# An antibody Fv against prefoldin subunit 4 from Tremellomycetes

Target sequence: MSLVNEADGIEVAWEDQQKINTFSKLNNRLGDLRDQLKVKEDEKEYYDDLQMELELSDAKTIMYKIGEAFFDLPLPTAKKQLRTDLKRYDGEISELKERCDECEHGMQDLKVQLADPRYAKFGKQINLETGPD

Starting Fv, numbered sequentially along each chain: VH: EVQLQESGPSLVKPSQTLSLTCSVTGDSITRSYWSWIRKFPGNKLEYMGYISNDGVPRYHPSLKSRISITRDTSKNQHYLQLSSVTTEDTATYYCANNRGEYWGEGTLVTVSA VL: DIVLTQSPATLSVTPGDSVSLSCRASQSVFLMLHWYQQKSHESPRLLIKYAFLLESGIPSRFSGSGSGTDFTLSINSVETEDFGMYFCQQKYEYPSTFGGGTKLEIK

This is the structural model for those sequences.
């Protein structure tokens, strides 16, 4: 029995199962990406707070975090490094958001096709949710 | 219907800055990610970078020192600038939404003395 | 960068033939592999998303398969409007990259 020569029902069932499986795989990836995004956003908070501190500071030097260590940097040097680090974090966060967006749109496309009467022979009662749980 | 159109000079001299505009109609540029892609002679495509829905750009590492992608939300346009061009930058330049659903017509930019 | 290798570089066929175009990634791109068609003097046209999902308005004679590193675009019964270039694109890892393309031409 060849899948190419299968009755339409078998091909439709396989195609619907493939869409459901892909939705699940994208949802798992989305969860992982969201966890990574939260980590980066939390790390950026330090630099956001420091930017606010530098705007108010009259000090000649400031303790600046590089990796896991702190350094006492001249204020002009710290401001330059902060602009560089914030730009890097913004780019990394933007990339993670783009990857999340890719997964979310793929999942929405699959959901729309599974709900379409022309394609949704077997999946009318299947609930495909992306919620927190 | 979303439509994109590239515009800018078709001839740029070496060492100058290539500047292109992508005009978007049918949707706000603040709702999507927008990309620049170029096609070299010989049909090689290169993804150059994007600008996010929040206006944050990200660039191909090989172009990072020379590329700038910006936007003007009031004109619903985004822009590509590529500095210090050489003849190797001769290509057809496209703007597109980052999902690849909508592409501009493309504009050939020739870098020649 | 993830390198996508498309083969063959050129595929010469007669209308009515069925064909398969290959895209191989240098490392896993999961399902984040998309296929485009580009005819002469036209912009790229998105055909297939996430390895297998047809874009709206694309004829059902196009299909995609694969995951990870090995992907295939199939055209069942090639029509005259199908001749042109075909590119794969990965969006798994930044920067996004394209394959070198396969030219589908009339025999």

Every structure and outcome here is a computer prediction, not a laboratory measurement.

## Lysine in place of heavy-chain Tyr50, serine in place of light-chain Phe30

Tyr50 hydrogen-bonds to target Ser94 and the Glu95 backbone, while Phe30 rests against target Lys25 and Arg29. The predicted outcome for binding is a large decline. The variant has no reliable placement on the target, so neither change can be singled out.

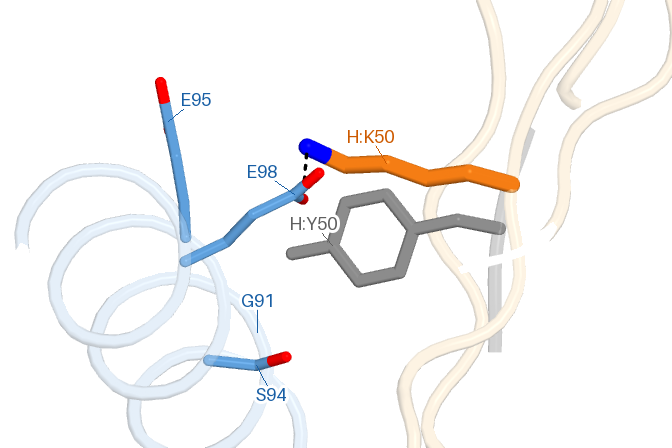
Lysine at heavy-chain 50 near target Ser94, Glu95 and Glu98, with the old side chain gray, the new orange and the target blue. The close-ups each come from a single predicted structure, whose polar contacts are dashed; the description keeps to bonds found in a majority of the models.

## Serine in place of heavy-chain Arg99, arginine in place of light-chain Tyr50

Arg99 touches target His105. Tyr50 lies against target Glu102 and Gly106, hydrogen-bonding to their backbone. Predicted binding is severely impaired, and the pose is uncertain. Arginine may be a poor substitute for a flat ring against the helix, though serine could also be responsible.

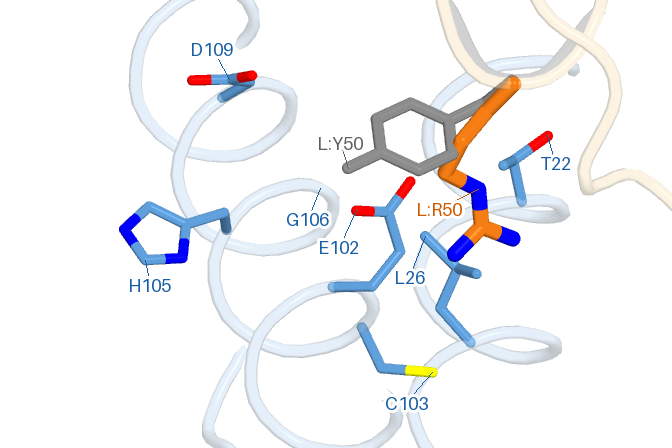
Arginine at light-chain 50, overlaid on the parent pose near target Glu102, His105 and Gly106.

## Proline in place of heavy-chain Asn98

Asn98, in CDR-H3, hydrogen-bonds to target Glu98. For this binder, proline is predicted to hinder binding. It only grazes Glu98, and light-chain Tyr50 loses its packing against target Glu102. The rigid ring may distort the loop.

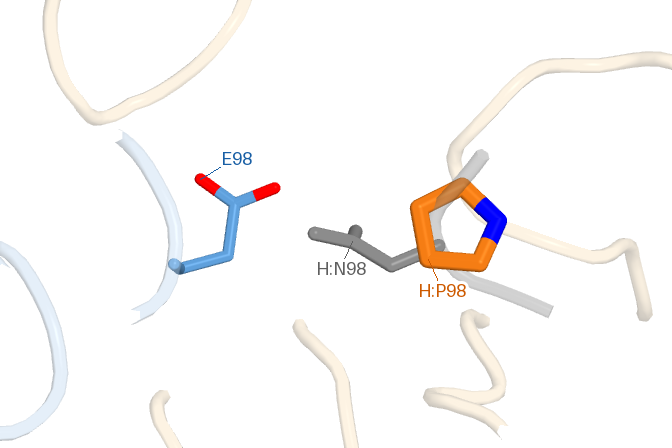
Proline at heavy-chain 98 beside target Glu98.

## Threonine in place of heavy-chain Asn98

The same asparagine, with its hydrogen bond to target Glu98, now becomes threonine. This change is expected to boost affinity, and the variant becomes the parent sequence.

Threonine sits against Glu98 without that bond. Heavy-chain Tyr50 also loses its bond to the target Ser94 backbone, and light-chain Met32 leaves target Leu26. A compact fit that avoids proline's constraints may matter more here than the hydrogen bond.

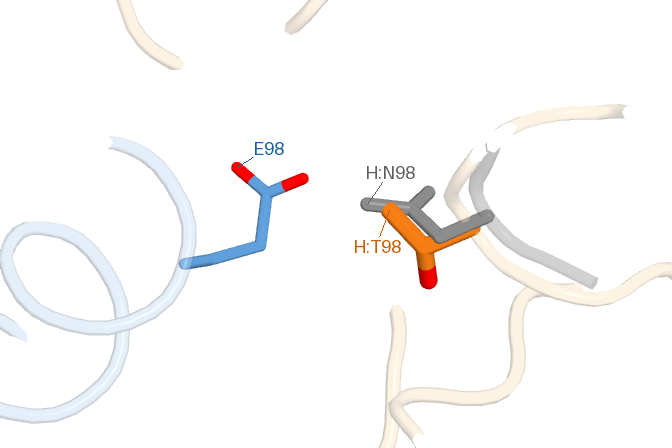
Threonine at heavy-chain 98 beside target Glu98.

## Tryptophan in place of light-chain Tyr92

Tyr92 leans on target Arg29 and makes backbone hydrogen bonds with it and target Arg99. The computed effect is strongly unfavorable. No dependable pose emerges, so contacts cannot explain why this parent rejects the larger ring.

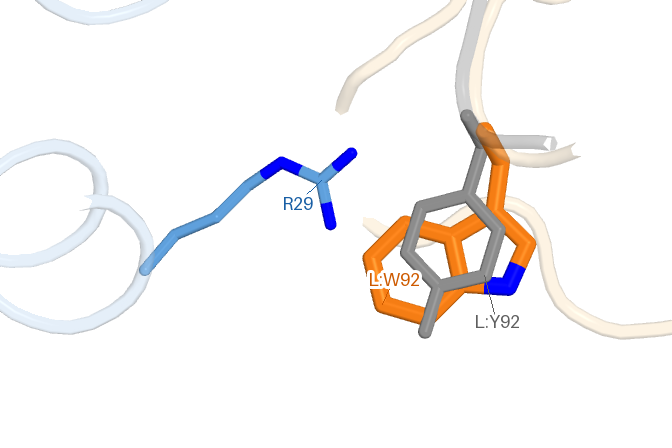
Tryptophan at light-chain 92 near target Arg29.

## Arginine in place of heavy-chain Tyr33, aspartate in place of light-chain Leu53

Tyr33 contacts target Ser94 and Glu98, bonding to the Ser94 backbone. Leu53 meets target Leu110 and Gln113. The variant is predicted to engage the target far less strongly than the parent sequence, with no settled pose. Both changes put charge at packing positions, which may be especially costly beside hydrophobic Leu110.

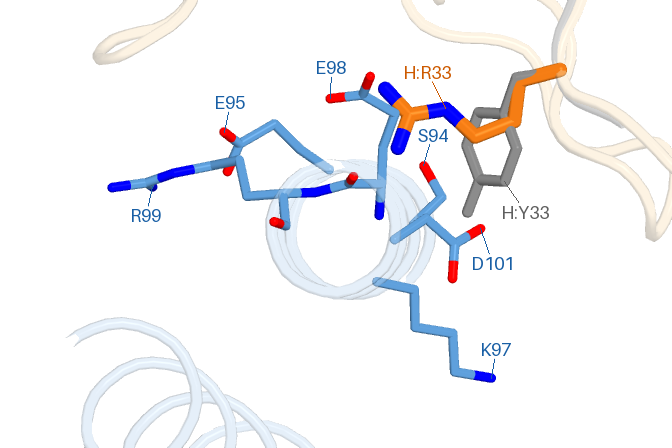
Arginine at heavy-chain 33, overlaid on the parent pose near target Ser94, Glu98 and Asp101.

## Leucine in place of light-chain Phe52

Phe52, in CDR-L2, covers target Gln18, Lys19 and Thr22. The modelled result is a steep fall in binding. Leucine merely brushes Gln18 and Thr22, although light-chain Met32 regains target Leu26. This patch probably needs the reach and breadth of an aromatic ring.

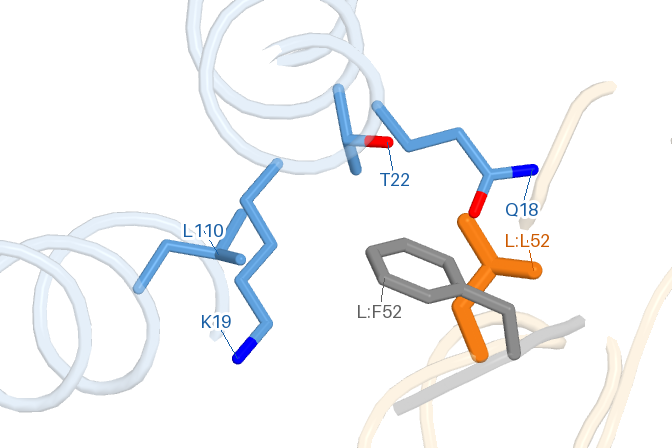
Leucine at light-chain 52 near target Gln18, Lys19 and Thr22.

## Phenylalanine in place of light-chain Leu31, alanine in place of light-chain Tyr50

Leu31 touches target Thr22 and Lys25. Tyr50 lies over target Gly106 and bonds to the backbone there and at Glu102. Under these changes, predicted binding is greatly impaired, and the pose is unresolved. Alanine cannot replace tyrosine's surface or hydroxyl, and phenylalanine may crowd its site; either could explain the loss.

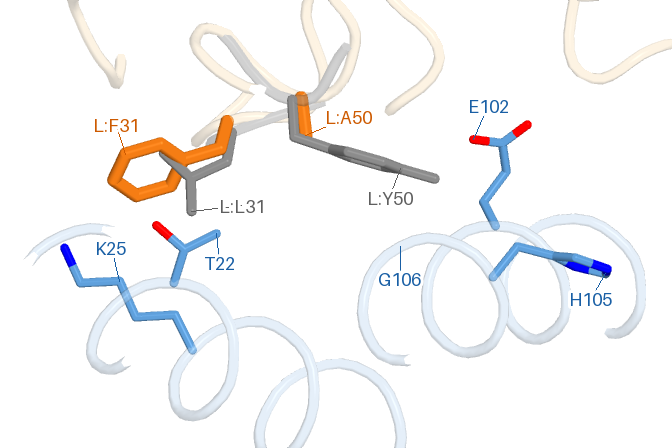
Phenylalanine at light-chain 31 and alanine at light-chain 50, overlaid on the parent pose near target Thr22, Lys25, Glu102 and Gly106.

## Tyrosine in place of heavy-chain Arg58, aspartate in place of light-chain Phe30

Arg58 contacts target Gly91 and Glu95, bonding to the Gly91 backbone. Phe30 rests against target Lys25 and Arg29. The pair is predicted to help binding and joins the parent sequence.

Neither new residue holds a steady contact. Instead, heavy-chain Tyr33 reaches target Asp101, while heavy-chain Tyr50 touches target Glu98 and heavy-chain Thr98 hydrogen-bonds to it. The tyrosines give up their bonds to target Ser94 and Glu95. The gain may reflect this shift along the helix, but cannot be assigned to either change.

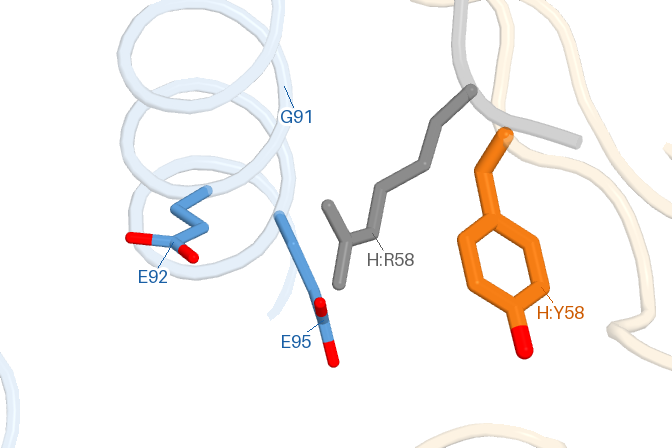
Tyrosine at heavy-chain 58 near target Gly91, Glu92 and Glu95.

## Leucine in place of heavy-chain Tyr50, phenylalanine in place of heavy-chain Arg99

Tyr50 now touches target Glu98. Arg99 forms a salt bridge with target Asp101, and both contacts and hydrogen-bonds to target His105. Incorporating these changes is expected to raise affinity, and both are carried forward.

Leucine keeps the Glu98 contact, and phenylalanine spreads across target Asp101, Glu102 and His105. Heavy-chain Tyr33 gains target Lys97, while heavy-chain Val56 gains target Asp90 and a backbone bond with Ser94. Together, the changes suggest that nonpolar packing can outweigh a salt bridge, even on an acidic helix.

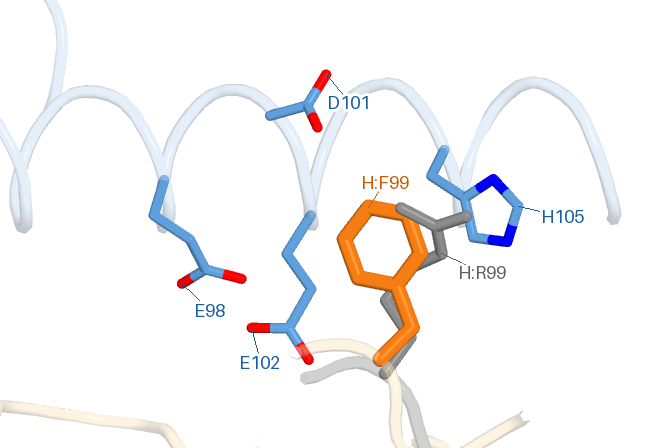
Phenylalanine at heavy-chain 99 near target Asp101, Glu102 and His105.

## Alanine in place of heavy-chain Tyr58, lysine in place of light-chain Tyr94

In this parent, Tyr58 reaches target Gly91 and Glu95. Tyr94 contacts target Glu95 and Arg99 and hydrogen-bonds to Glu98. The predicted effect is unfavorable. Alanine keeps the same neighbors, but lysine retains only Glu95, while light-chain Asp30 gains a salt bridge with target Lys25. Losing Tyr94's contacts is a plausible cause, though the changes are not separated.

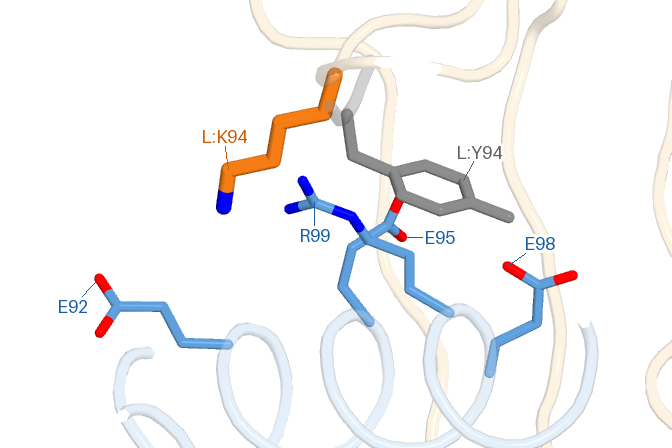
Lysine at light-chain 94 near target Glu95, Glu98 and Arg99.

## Tryptophan in place of light-chain Tyr92, in the current parent

Tyr92 now makes only backbone hydrogen bonds, with target Arg29 and Arg99. The variant is modelled to bind about as strongly as the parent sequence, which is retained. Tryptophan preserves those bonds and lies against Arg29, and light-chain Asp30 pairs with target Lys25. The same change was very costly earlier, so tolerance evidently depends on the surrounding sequence.

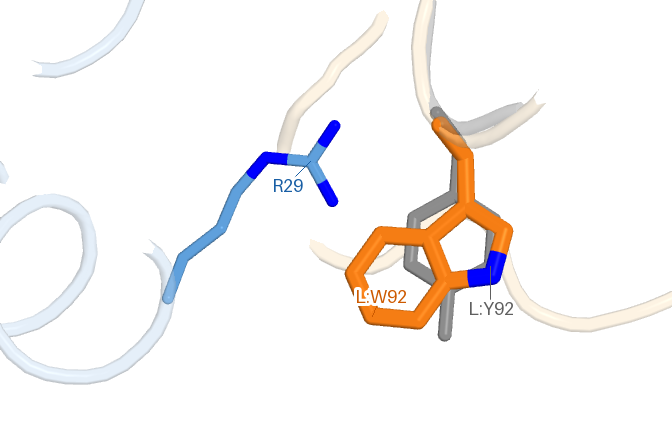
Tryptophan at light-chain 92 beside target Arg29.

## Isoleucine in place of light-chain Leu53

Leu53 sits against target Lys19 and Leu110. The predicted outcome is essentially no change, and leucine stays. Isoleucine keeps both partners, although light-chain Phe52 loses target Lys19 and Thr22. Similar size and hydrophobicity probably make the isomers interchangeable here.

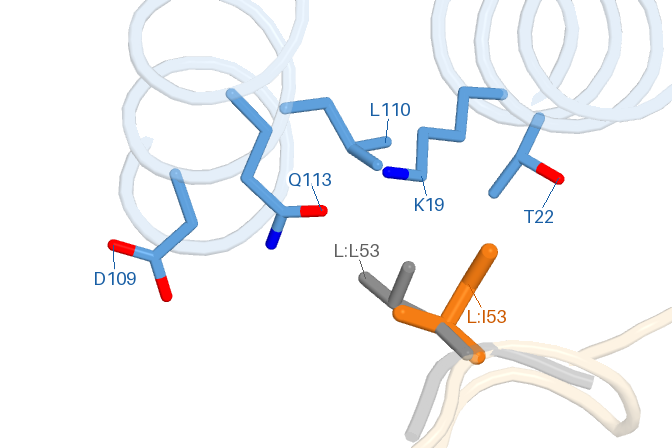
Isoleucine at light-chain 53 near target Lys19 and Leu110.

## Leucine in place of heavy-chain Pro57, aspartate in place of light-chain Glu93

Pro57 skims target Gly91 and Ser94, and Glu93 scarcely reaches target Arg99. Predicted binding is badly impaired. Leucine remains peripheral, aspartate forms a salt bridge with Arg99, and heavy-chain Tyr33 bonds to target Asp101. However, heavy-chain Thr98 and light-chain Tyr94 lose their hydrogen bonds to target Glu98, and light-chain Phe52 leaves target Lys19. Either change may disturb the loops that position these contacts.

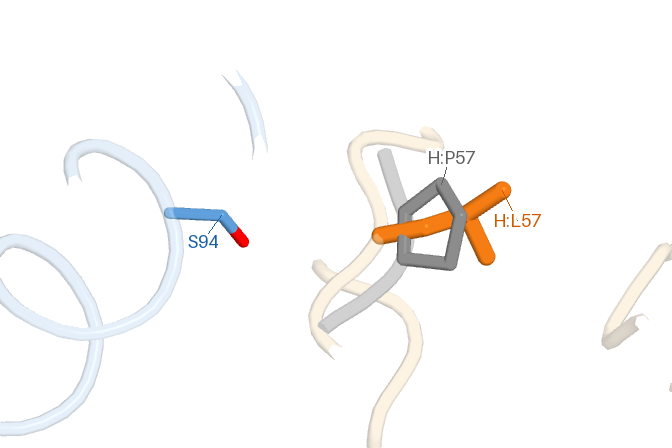
Leucine at heavy-chain 57 near target Ser94.

## Tryptophan in place of heavy-chain Tyr33, aspartate in place of light-chain Tyr92

Tyr33 spans target Lys97, Glu98 and Asp101, while Tyr92 makes backbone bonds with target Arg29 and Arg99. The pair is predicted to hinder binding severely. Aspartate keeps those bonds and adds a salt bridge with Arg29, but tryptophan misses Asp101. Heavy-chain Val56 and Thr98 lose their bonds to target Ser94 and Glu98, respectively. The bulkier ring may displace its neighbors, though aspartate could contribute.

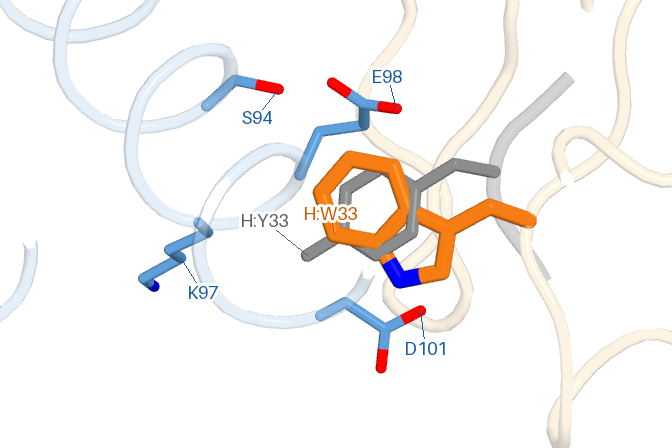
Tryptophan at heavy-chain 33 near target Lys97, Glu98 and Asp101.

## What this target wants from a binder

The best design carries heavy-chain Leu50, Tyr58, Thr98 and Phe99, with light-chain Asp30. It has a confidently modelled interface and is predicted to bind far better than the starting Fv.

Final sequence: VH: EVQLQESGPSLVKPSQTLSLTCSVTGDSITRSYWSWIRKFPGNKLEYMGLISNDGVPYYHPSLKSRISITRDTSKNQHYLQLSSVTTEDTATYYCANTFGEYWGEGTLVTVSA VL: DIVLTQSPATLSVTPGDSVSLSCRASQSVDLMLHWYQQKSHESPRLLIKYAFLLESGIPSRFSGSGSGTDFTLSINSVETEDFGMYFCQQKYEYPSTFGGGTKLEIK

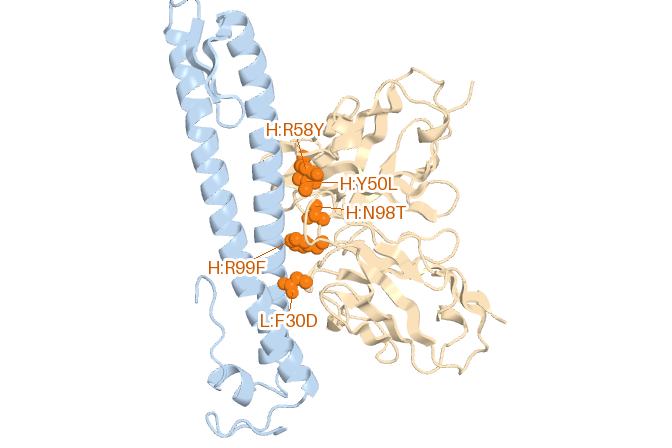
The final complex, target pale blue and binder pale orange, with side chains that differ from the start as orange spheres.

The predictions favor close packing around target Glu98, Glu102 and His105. On the heavy chain, this means tyrosine at 33, compact threonine at 98, and the nonpolar pairing of Leu50 and Phe99. Light-chain Tyr94, His34 and Lys91 supply polar partners for the glutamates, and light-chain Lys49 pairs with target Asp109, although only Tyr94 was varied.

Elsewhere on the light chain, the models favor tyrosine at 50 over target Gly106, an aromatic ring at 52 against target Gln18, Lys19 and Thr22, and leucine or isoleucine at 53 beside target Leu110.

They disfavor proline at heavy-chain 98 and shrinking light-chain Phe52 to leucine. Replacing heavy-chain Tyr33 or light-chain Tyr50 also looks risky, though that evidence comes from paired changes. Added salt bridges bring no predicted gain in variants that lose hydrogen bonds to target Glu98.